The target was a PIG-L family deacetylase from Firehammervirus, with the sequence: MLKHLIIAGHPDDEVIGCSSILLEDSVGVLYITNDYSTANTERNKVKDKLALDYQKCLNYPLFRMPDINELADNIKDVLDSVKPENVYVHHPEDLHQDHNTITKATLIAARMNRNDYIKSLSYYYVENPFELKACEFKKIDKDEKLKFLSKYKNYIPENHIKTILAFNEFVGIYSNLGFAEPFEVVYKRS

The starting design was a 64-residue minibinder: GKHMVDILRLYVKLLELSIGDAREAQKSEAQRPAGMDMEALLQRKLAQAKRDLKAEEEEWAREQ

Predicted complex (target, then binder):
Amino acid sequence: MLKHLIIAGHPDDEVIGCSSILLEDSVGVLYITNDYSTANTERNKVKDKLALDYQKCLNYPLFRMPDINELADNIKDVLDSVKPENVYVHHPEDLHQDHNTITKATLIAARMNRNDYIKSLSYYYVENPFELKACEFKKIDKDEKLKFLSKYKNYIPENHIKTILAFNEFVGIYSNLGFAEPFEVVYKRS
Amino acid sequence: GKHMVDILRLYVKLLELSIGDAREAQKSEAQRPAGMDMEALLQRKLAQAKRDLKAEEEEWAREQ
Repeated sequence: MLKHLIIAGHPDDEVIGCSSILLEDSVGVLYITNDYSTANTERNKVKDKLALDYQKCLNYPLFRMPDINELADNIKDVLDSVKPENVYVHHPEDLHQDHNTITKATLIAARMNRNDYIKSLSYYYVENPFELKACEFKKIDKDEKLKFLSKYKNYIPENHIKTILAFNEFVGIYSNLGFAEPFEVVYKRS
Repeated sequence: GKHMVDILRLYVKLLELSIGDAREAQKSEAQRPAGMDMEALLQRKLAQAKRDLKAEEEEWAREQ
């Protein structure tokens, strides 16, 4: 059994939104897309170096999401296989269309009446809409966040890294944790 | 109060950075379908945040 499963549309989304989770024990990532361009091939090599307890990629083409029900079935198969206690998926107000489809499919696959193992389902933040509602906040050291982001330094532009850090700083002031990542709670049961 | 002014100042700065990122993404990666609404959304949020900040700064000044 896995404690934490991050559902990530693309390699790098997991470090952008979930670096605090990556510091936990028993962490996996389910990647949804794979773009076979040269740049994305090298990006896939970076994710293999994250020392995850579980990693799988569904290999859907970038910007070509399947039918939502097909995607939900494939996500459900992974969820039933690893039985994660905590699941993290993109925020529904995320500005990336792939992320929106992934979230809709995950909500179908992770319905409370369709599983008995998920204790917490939460949204994490990658593309910048900033309305924080009913969040759990996880403190992270800025140096640890930078360490994760630097693994993708050839693929995340420097100006975007600056924005990511500014967001975590804003969240840290908002939550009185100094530097933090927000997770909007969808459901929690014990 | 001062805490809300600090939060709103950071939020304004964050929105300005995000607008810059959206513009850079449009220049260097023409791979996103019709993303023109994203900058327009961020500009609307920025304008509102600046109004809220101004109101909050005026309220804090009256409390001094």

The site comprised a helical stretch of the target, from Asn159 to Tyr174, and neighbouring loops bearing Leu95 and Phe130. The binder's first helix laid Ile7, Leu10, Tyr11 and Leu14 against the hydrophobic part of this stretch, and Leu17 and Asp21 against its polar end. A connecting loop and second helix faced the target's loops. All structures and binding outcomes described here were computed predictions, not measurements. Each variant was built on the current lead, initially the starting design, and compared with it.

## Variant 1: positions 3 and 33

Mutating histidine 3 to isoleucine and proline 33 to histidine made predicted binding essentially no different. Either side chain at position 3 only grazed the target's Ile173, while His33 gave up the proline's contact with target Gln97. That loop contact apparently mattered little, and neither mutation was kept.

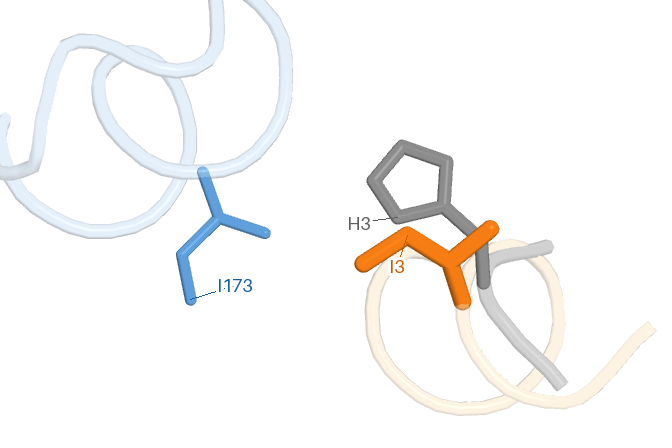
Histidine 3 to isoleucine beside target Ile173, with the old side chain gray, the new one orange and target residues blue. Only one of the repeated predictions is pictured each time, with dashes for its possible hydrogen bonds; the text follows the consensus of the predictions, so the two can differ.

## Variant 2: positions 11 and 32

Tyrosine 11 to isoleucine with arginine 32 to histidine gave a far worse predicted binder, which could not be reliably placed on the target and was discarded. Tyr11 had rested against the target's Phe130 and Phe170, whereas Arg32 had no stable partner. Lost aromatic packing was therefore the likelier cause, although the mutations were not separated.

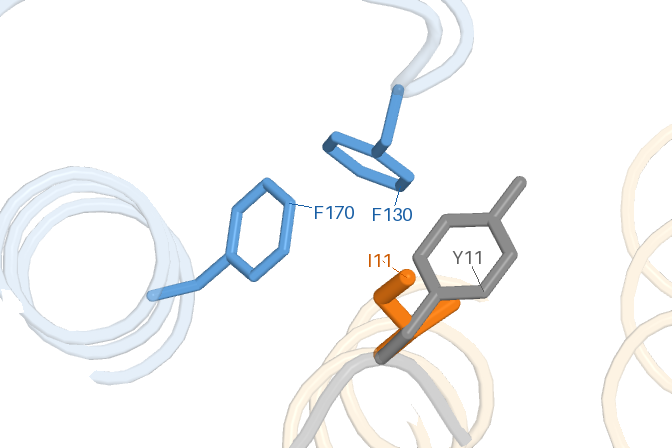
Tyrosine 11 to isoleucine, with target Phe130 and Phe170.

## Variant 3: positions 10 and 56

When leucine 10 to valine and glutamate 56 to alanine were introduced, the modelled complex was tighter. Leu10 had met the target's Ile173; Val10 also met Glu169 and Phe170, and binder Ser18 gained contact with target Phe130. The shorter side chain may have let the first helix settle closer. Position 56 remained outside the interface, though alanine could have stabilized the second helix. This variant became the current lead.

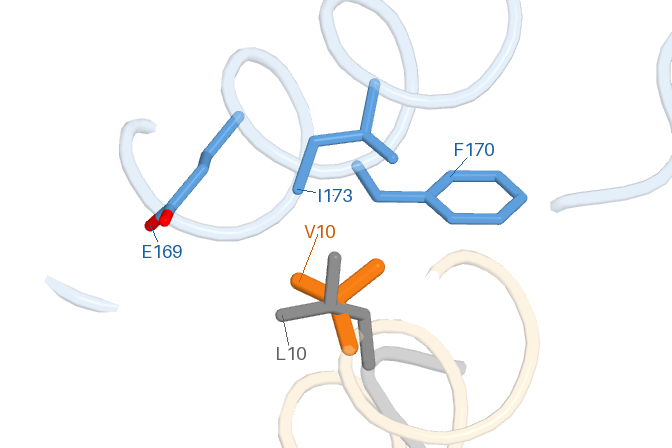
Leucine 10 to valine, with target Glu169, Phe170 and Ile173.

## Variant 4: positions 42 and 45

Relative to the current lead, leucine 42 to glycine with lysine 45 to tyrosine was predicted to disfavor complex formation. Lys45 had formed a salt bridge with target Glu131, which tyrosine replaced with packing against Phe130 and Glu131. Binder Leu41 gained contact with Phe130, but Leu14 lost it, and Val10 left target Glu169. Both the missing charge and a helix-loosening glycine may have contributed. The pair was dropped.

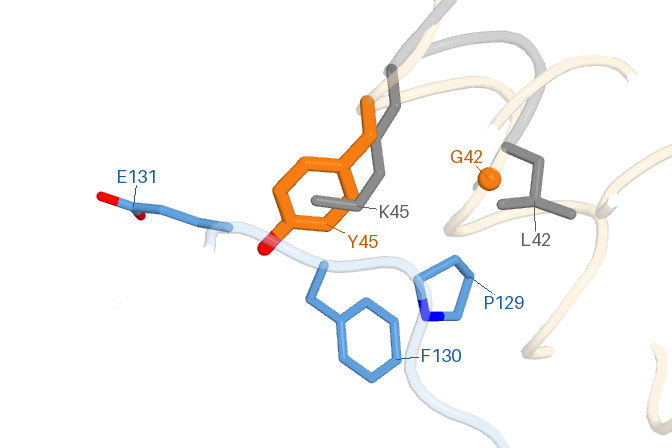
Lysine 45 to tyrosine and leucine 42 to glycine, with target Pro129, Phe130 and Glu131.

## Variant 5: positions 3 and 21

After mutation of histidine 3 to phenylalanine and aspartate 21 to asparagine, the binder showed a loss in predicted affinity. Phe3 lay more fully against target Ile173. Asn21 stayed beside target His160 but hydrogen-bonded to Thr163 instead. These modest changes did not clearly explain the loss, and the current lead stood.

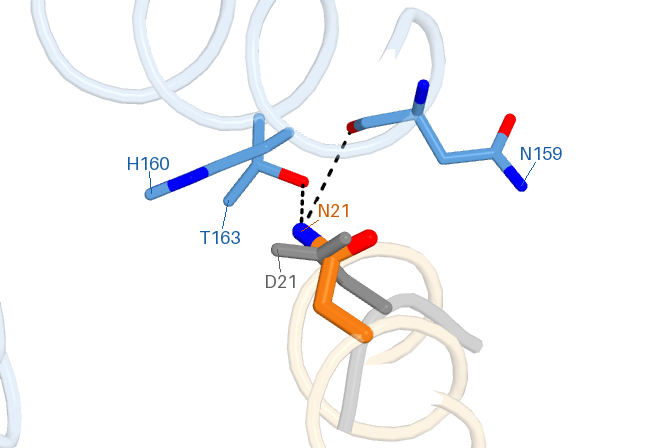
Aspartate 21 to asparagine, with target Asn159, His160 and Thr163.

## Variant 6: positions 14 and 38

The binding prediction for leucine 14 to phenylalanine with methionine 38 to serine was a large loss. Leu14 had sat among the target's Phe130, Ala166, Phe167 and Phe170. The bulkier ring exchanged Phe170 for Thr163, and binder Leu15 lost Phe130, suggesting a poorer fit at the centre of the site. Ser38 still reached target Leu95 but offered less nonpolar surface. Neither was retained.

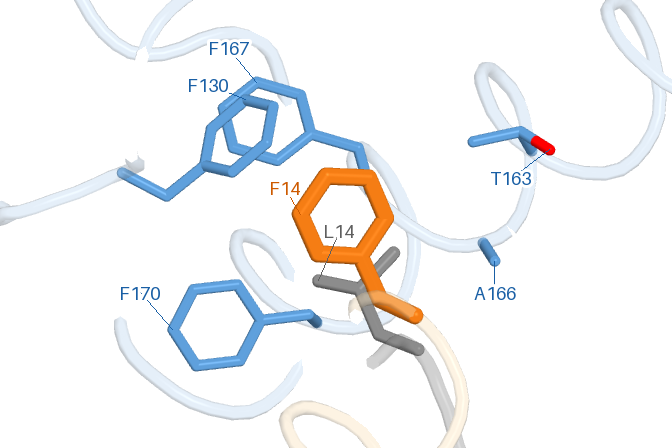
Leucine 14 to phenylalanine, with target Phe130, Thr163, Ala166, Phe167 and Phe170.

## Variant 7: positions 7 and 18

Mutating isoleucine 7 to phenylalanine and serine 18 to aspartate made predicted binding much weaker, leaving no dependable model of the complex. Ile7 had contacted the target's Phe170 and Tyr174, and Ser18 its Phe130. The ring may have crowded the former pair, or the new charge may have been poorly tolerated beside Phe130. The variant was set aside.

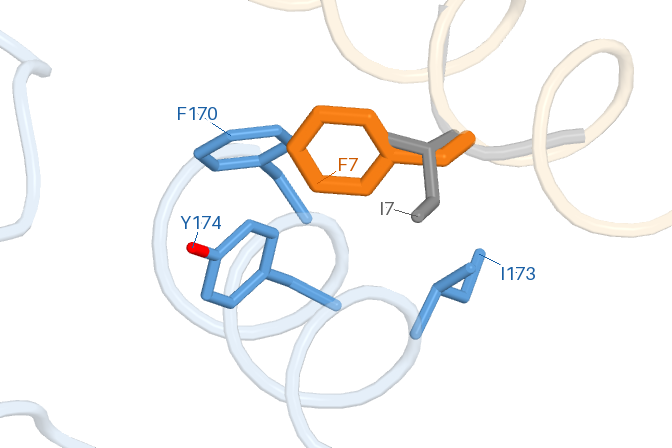
Isoleucine 7 to phenylalanine, laid onto the earlier design's pose, with target Phe170, Ile173 and Tyr174.

## Variant 8: positions 15 and 42

Leucine 15 to glutamate with leucine 42 to glutamine yielded a far worse binder in the prediction, with no trustworthy placement. Leu15 had leaned on target Phe130, and Leu42 had brushed it. Polar replacements probably suited that ring poorly and may also have disturbed packing between the binder's helices. Both were rejected.

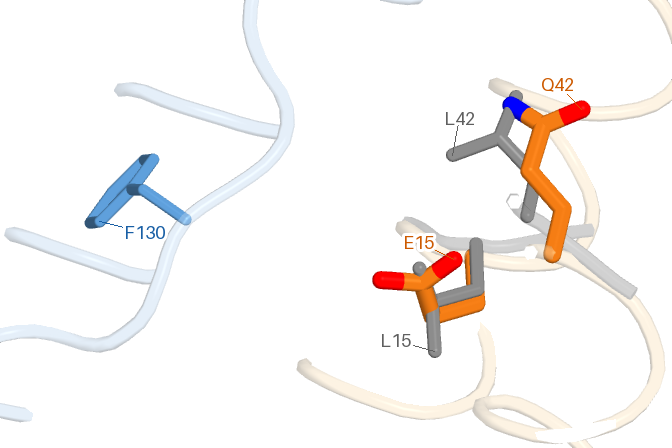
Leucine 15 to glutamate and leucine 42 to glutamine, with target Phe130.

## Variant 9: positions 7 and 32

When isoleucine 7 to leucine and arginine 32 to tyrosine were introduced, the predicted complex was tighter. Leu7 kept the target's Phe170 and Tyr174 and added Ile173. In the loop, Tyr32 packed against target Leu95, where arginine had only skimmed His96. Binder His3 also gained a hydrogen bond to the Ile173 backbone and Leu17 reached target Lys162, although the Lys45 salt bridge was lost. Broader hydrophobic contact at either mutated position could explain the gain. Both mutations entered the current lead.

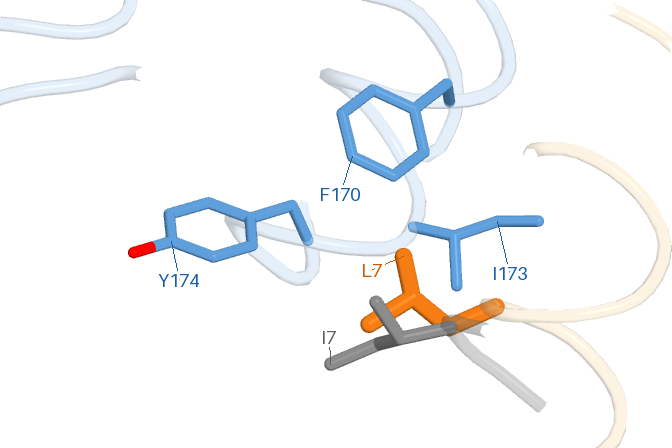
Isoleucine 7 to leucine, with target Phe170, Ile173 and Tyr174.

## Variant 10: positions 7 and 17

Relative to the current lead, leucine 7 to phenylalanine with leucine 17 to alanine was computed to strongly disfavor complex formation. No reliable pose emerged, and the pair was dropped. Phenylalanine may again have been too bulky beside target Phe170 and Tyr174, while alanine was probably too short to replace Leu17 against target Lys162 and Thr163.

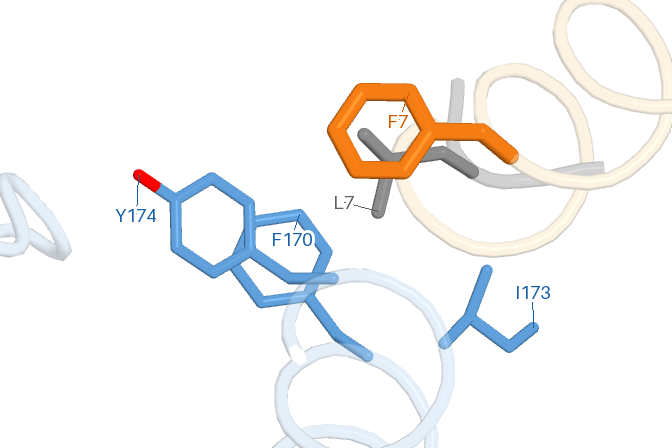
Leucine 7 to phenylalanine, with target Phe170, Ile173 and Tyr174.

## Variant 11: positions 21 and 38

After mutation of aspartate 21 to leucine and methionine 38 to tyrosine, predicted affinity was about level with the current lead. Leu21 traded hydrogen bonds to target His160 and Thr163 for packing against those residues and Asn159. Tyr38, like methionine, met target Leu95. Either the hydrogen bonds were replaceable or the two mutations offset each other. The current lead was unchanged.

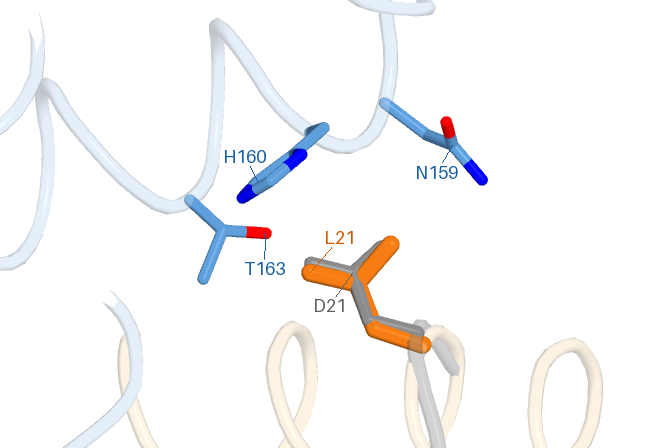
Aspartate 21 to leucine, with target Asn159, His160 and Thr163.

## Variant 12: positions 17 and 41

The computed binding outcome for leucine 17 to glycine with leucine 41 to glutamate was a large loss. Gly17 lost target Lys162 and scarcely reached Thr163, and its flexibility may have weakened the first helix. Position 41 had no persistent target contact in either form, so any effect there was probably indirect, perhaps through the binder's fold. Neither mutation was kept.

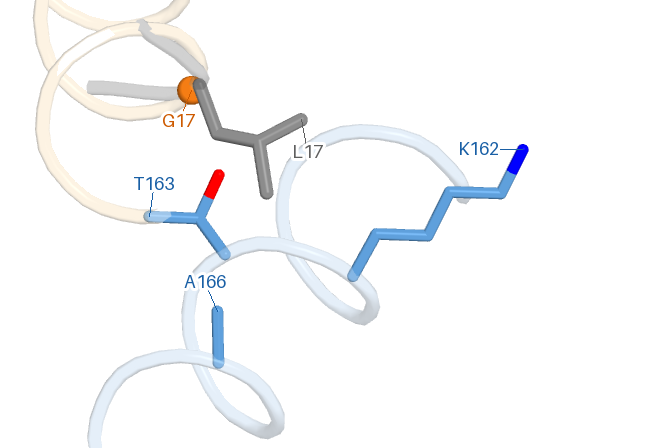
Leucine 17 to glycine, with target Lys162, Thr163 and Ala166.

## Variant 13: positions 14 and 24

Mutating leucine 14 to proline and glutamate 24 to phenylalanine made modelled binding far weaker, and the binder's placement became uncertain. Leu14 had engaged the target's Ala166, Phe167 and Phe170, whereas Glu24 had no regular partner. Proline lacks the backbone hydrogen a helix needs, so it plausibly distorted the helix as well as removing central packing. The variant was discarded.

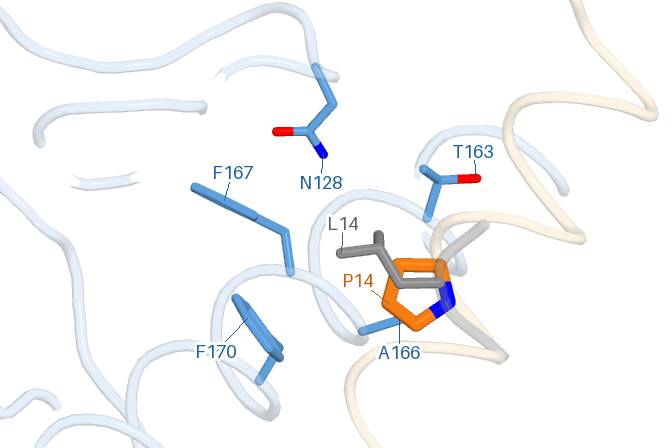
Leucine 14 to proline, laid onto the earlier design's pose, with target Asn128, Thr163, Ala166, Phe167 and Phe170.

## Variant 14: positions 30 and 38

Alanine 30 to tyrosine with methionine 38 to tyrosine gave a better predicted binder. Ala30 had made no lasting contact, but Tyr30 lay against target His96 and hydrogen-bonded to its backbone and to Glu127, using both ring and polar groups. Tyr38 kept target Leu95 and added Pro129. Since Tyr38 had brought no net gain alongside Leu21, Tyr30 was a plausible contributor, but neither tyrosine was tested alone. Both were carried into the current lead.

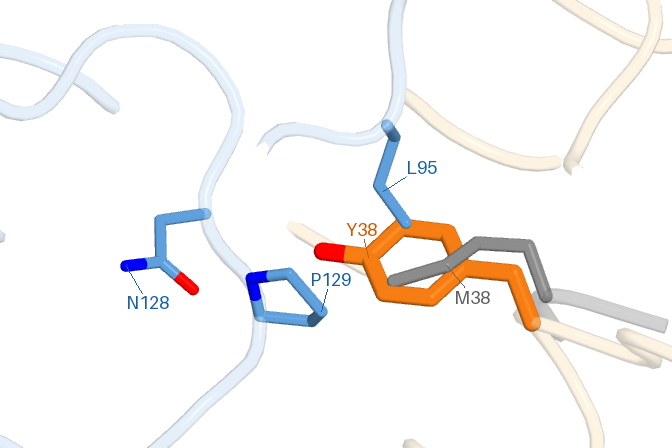
Methionine 38 to tyrosine, with target Leu95, Asn128 and Pro129.

## Variant 15: positions 3 and 18

When histidine 3 to phenylalanine and serine 18 to asparagine were introduced, the predicted complex was much weaker and had no well-defined arrangement. His3 had rested on target Ile173, and Ser18 had only grazed Thr163, contacts too limited to explain so large a loss. Phe3 and a larger residue at 18 had each appeared in an earlier losing pair, so either could have been responsible. Both were rejected.

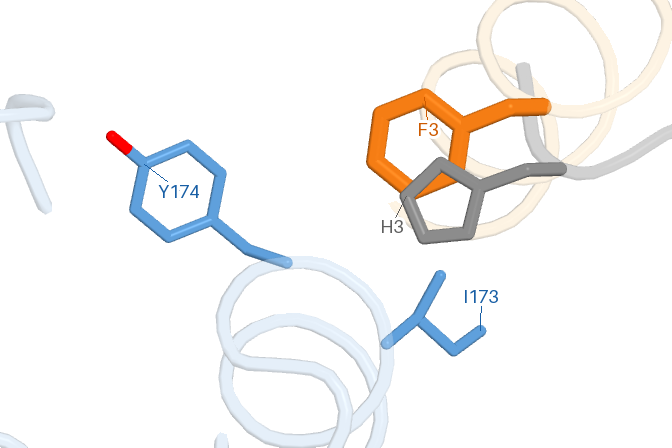
Histidine 3 to phenylalanine, with target Ile173 and Tyr174.

## Variant 16: positions 13 and 17

Relative to the current lead, lysine 13 to arginine with leucine 17 to aspartate seemed, in the model, to disfavor complex formation. Arg13 did not maintain the lysine's salt bridge to target Glu169. Asp17 stayed against target Lys162 and Thr163 and formed a salt bridge with the former. Binder Leu14, Leu15 and Ser18 gained target Phe130, while Tyr38 lost Pro129. The new contacts apparently did not repay the lost ones and the leucine's nonpolar surface, and the current lead stood.

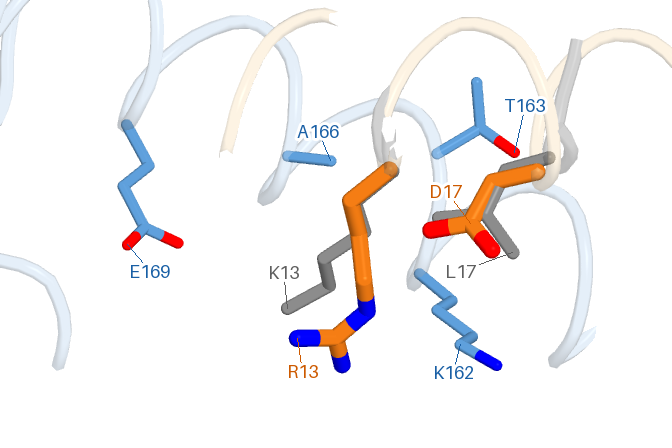
Leucine 17 to aspartate and lysine 13 to arginine, with target Lys162, Thr163, Ala166 and Glu169.

## Variant 17: positions 14 and 17

After mutation of leucine 14 to valine and leucine 17 to serine, the binder lost predicted affinity. Val14 retained target Ala166 but no longer reached Phe167 or Phe170. Ser17 hydrogen-bonded to target Thr163 but left Lys162, and binder Asp21 gained a hydrogen bond to target Asn159. These polar additions seemed not to compensate for the reduced hydrophobic packing, and the pair was not kept.

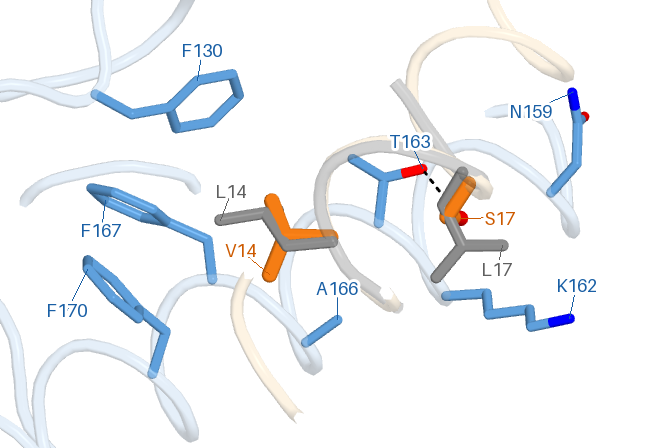
Leucine 14 to valine and leucine 17 to serine, with target residues including Lys162, Thr163, Ala166, Phe167 and Phe170.

## The best design and the target's preferences

Variant 14 was the best overall, with far better predicted binding than the start. It carried Leu7, Val10, Tyr30, Tyr32, Tyr38 and Ala56, in the sequence: GKHMVDLLRVYVKLLELSIGDAREAQKSEYQYPAGMDYEALLQRKLAQAKRDLKAAEEEWAREQ

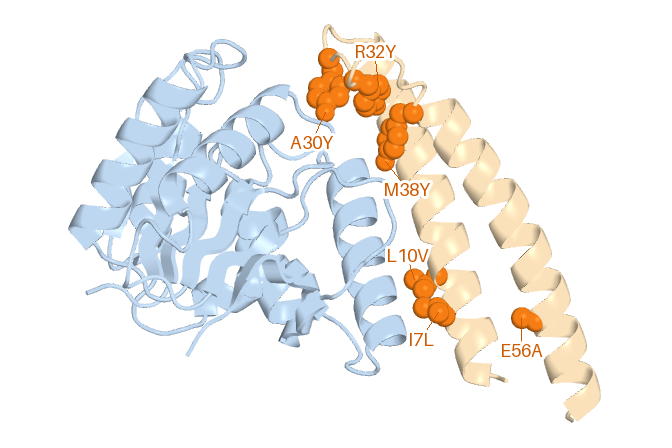
The whole final complex, with the target pale blue, the binder pale orange and side chains that differ from the start as orange spheres.

Because mutations came in pairs, preferences at single positions remained inferences. The predictions favored a helix presenting aliphatic side chains to the target's Ala166, Phe167, Phe170, Ile173 and Tyr174: leucine at 7, valine at 10 and leucine at 14, supported by aromatic Tyr11. They also favored leucine at 17, against target Lys162 and Thr163, and lysines at 13 and 45, opposite target Glu169 and Glu131. Asp21 supplied hydrogen bonds, although leucine was tolerated there alongside Tyr38. Tyrosines at 30, 32 and 38 extended the interface over the target's Leu95, His96, Glu127 and Pro129.

The predictions disfavored variants with phenylalanine at binder positions 3, 7 or 14, isoleucine at 11, valine at 14, small or polar residues at 17, or aspartate or asparagine at 18. They likewise argued against making the leucines at 15, 41 and 42 polar, and against placing glycine or proline within the helices.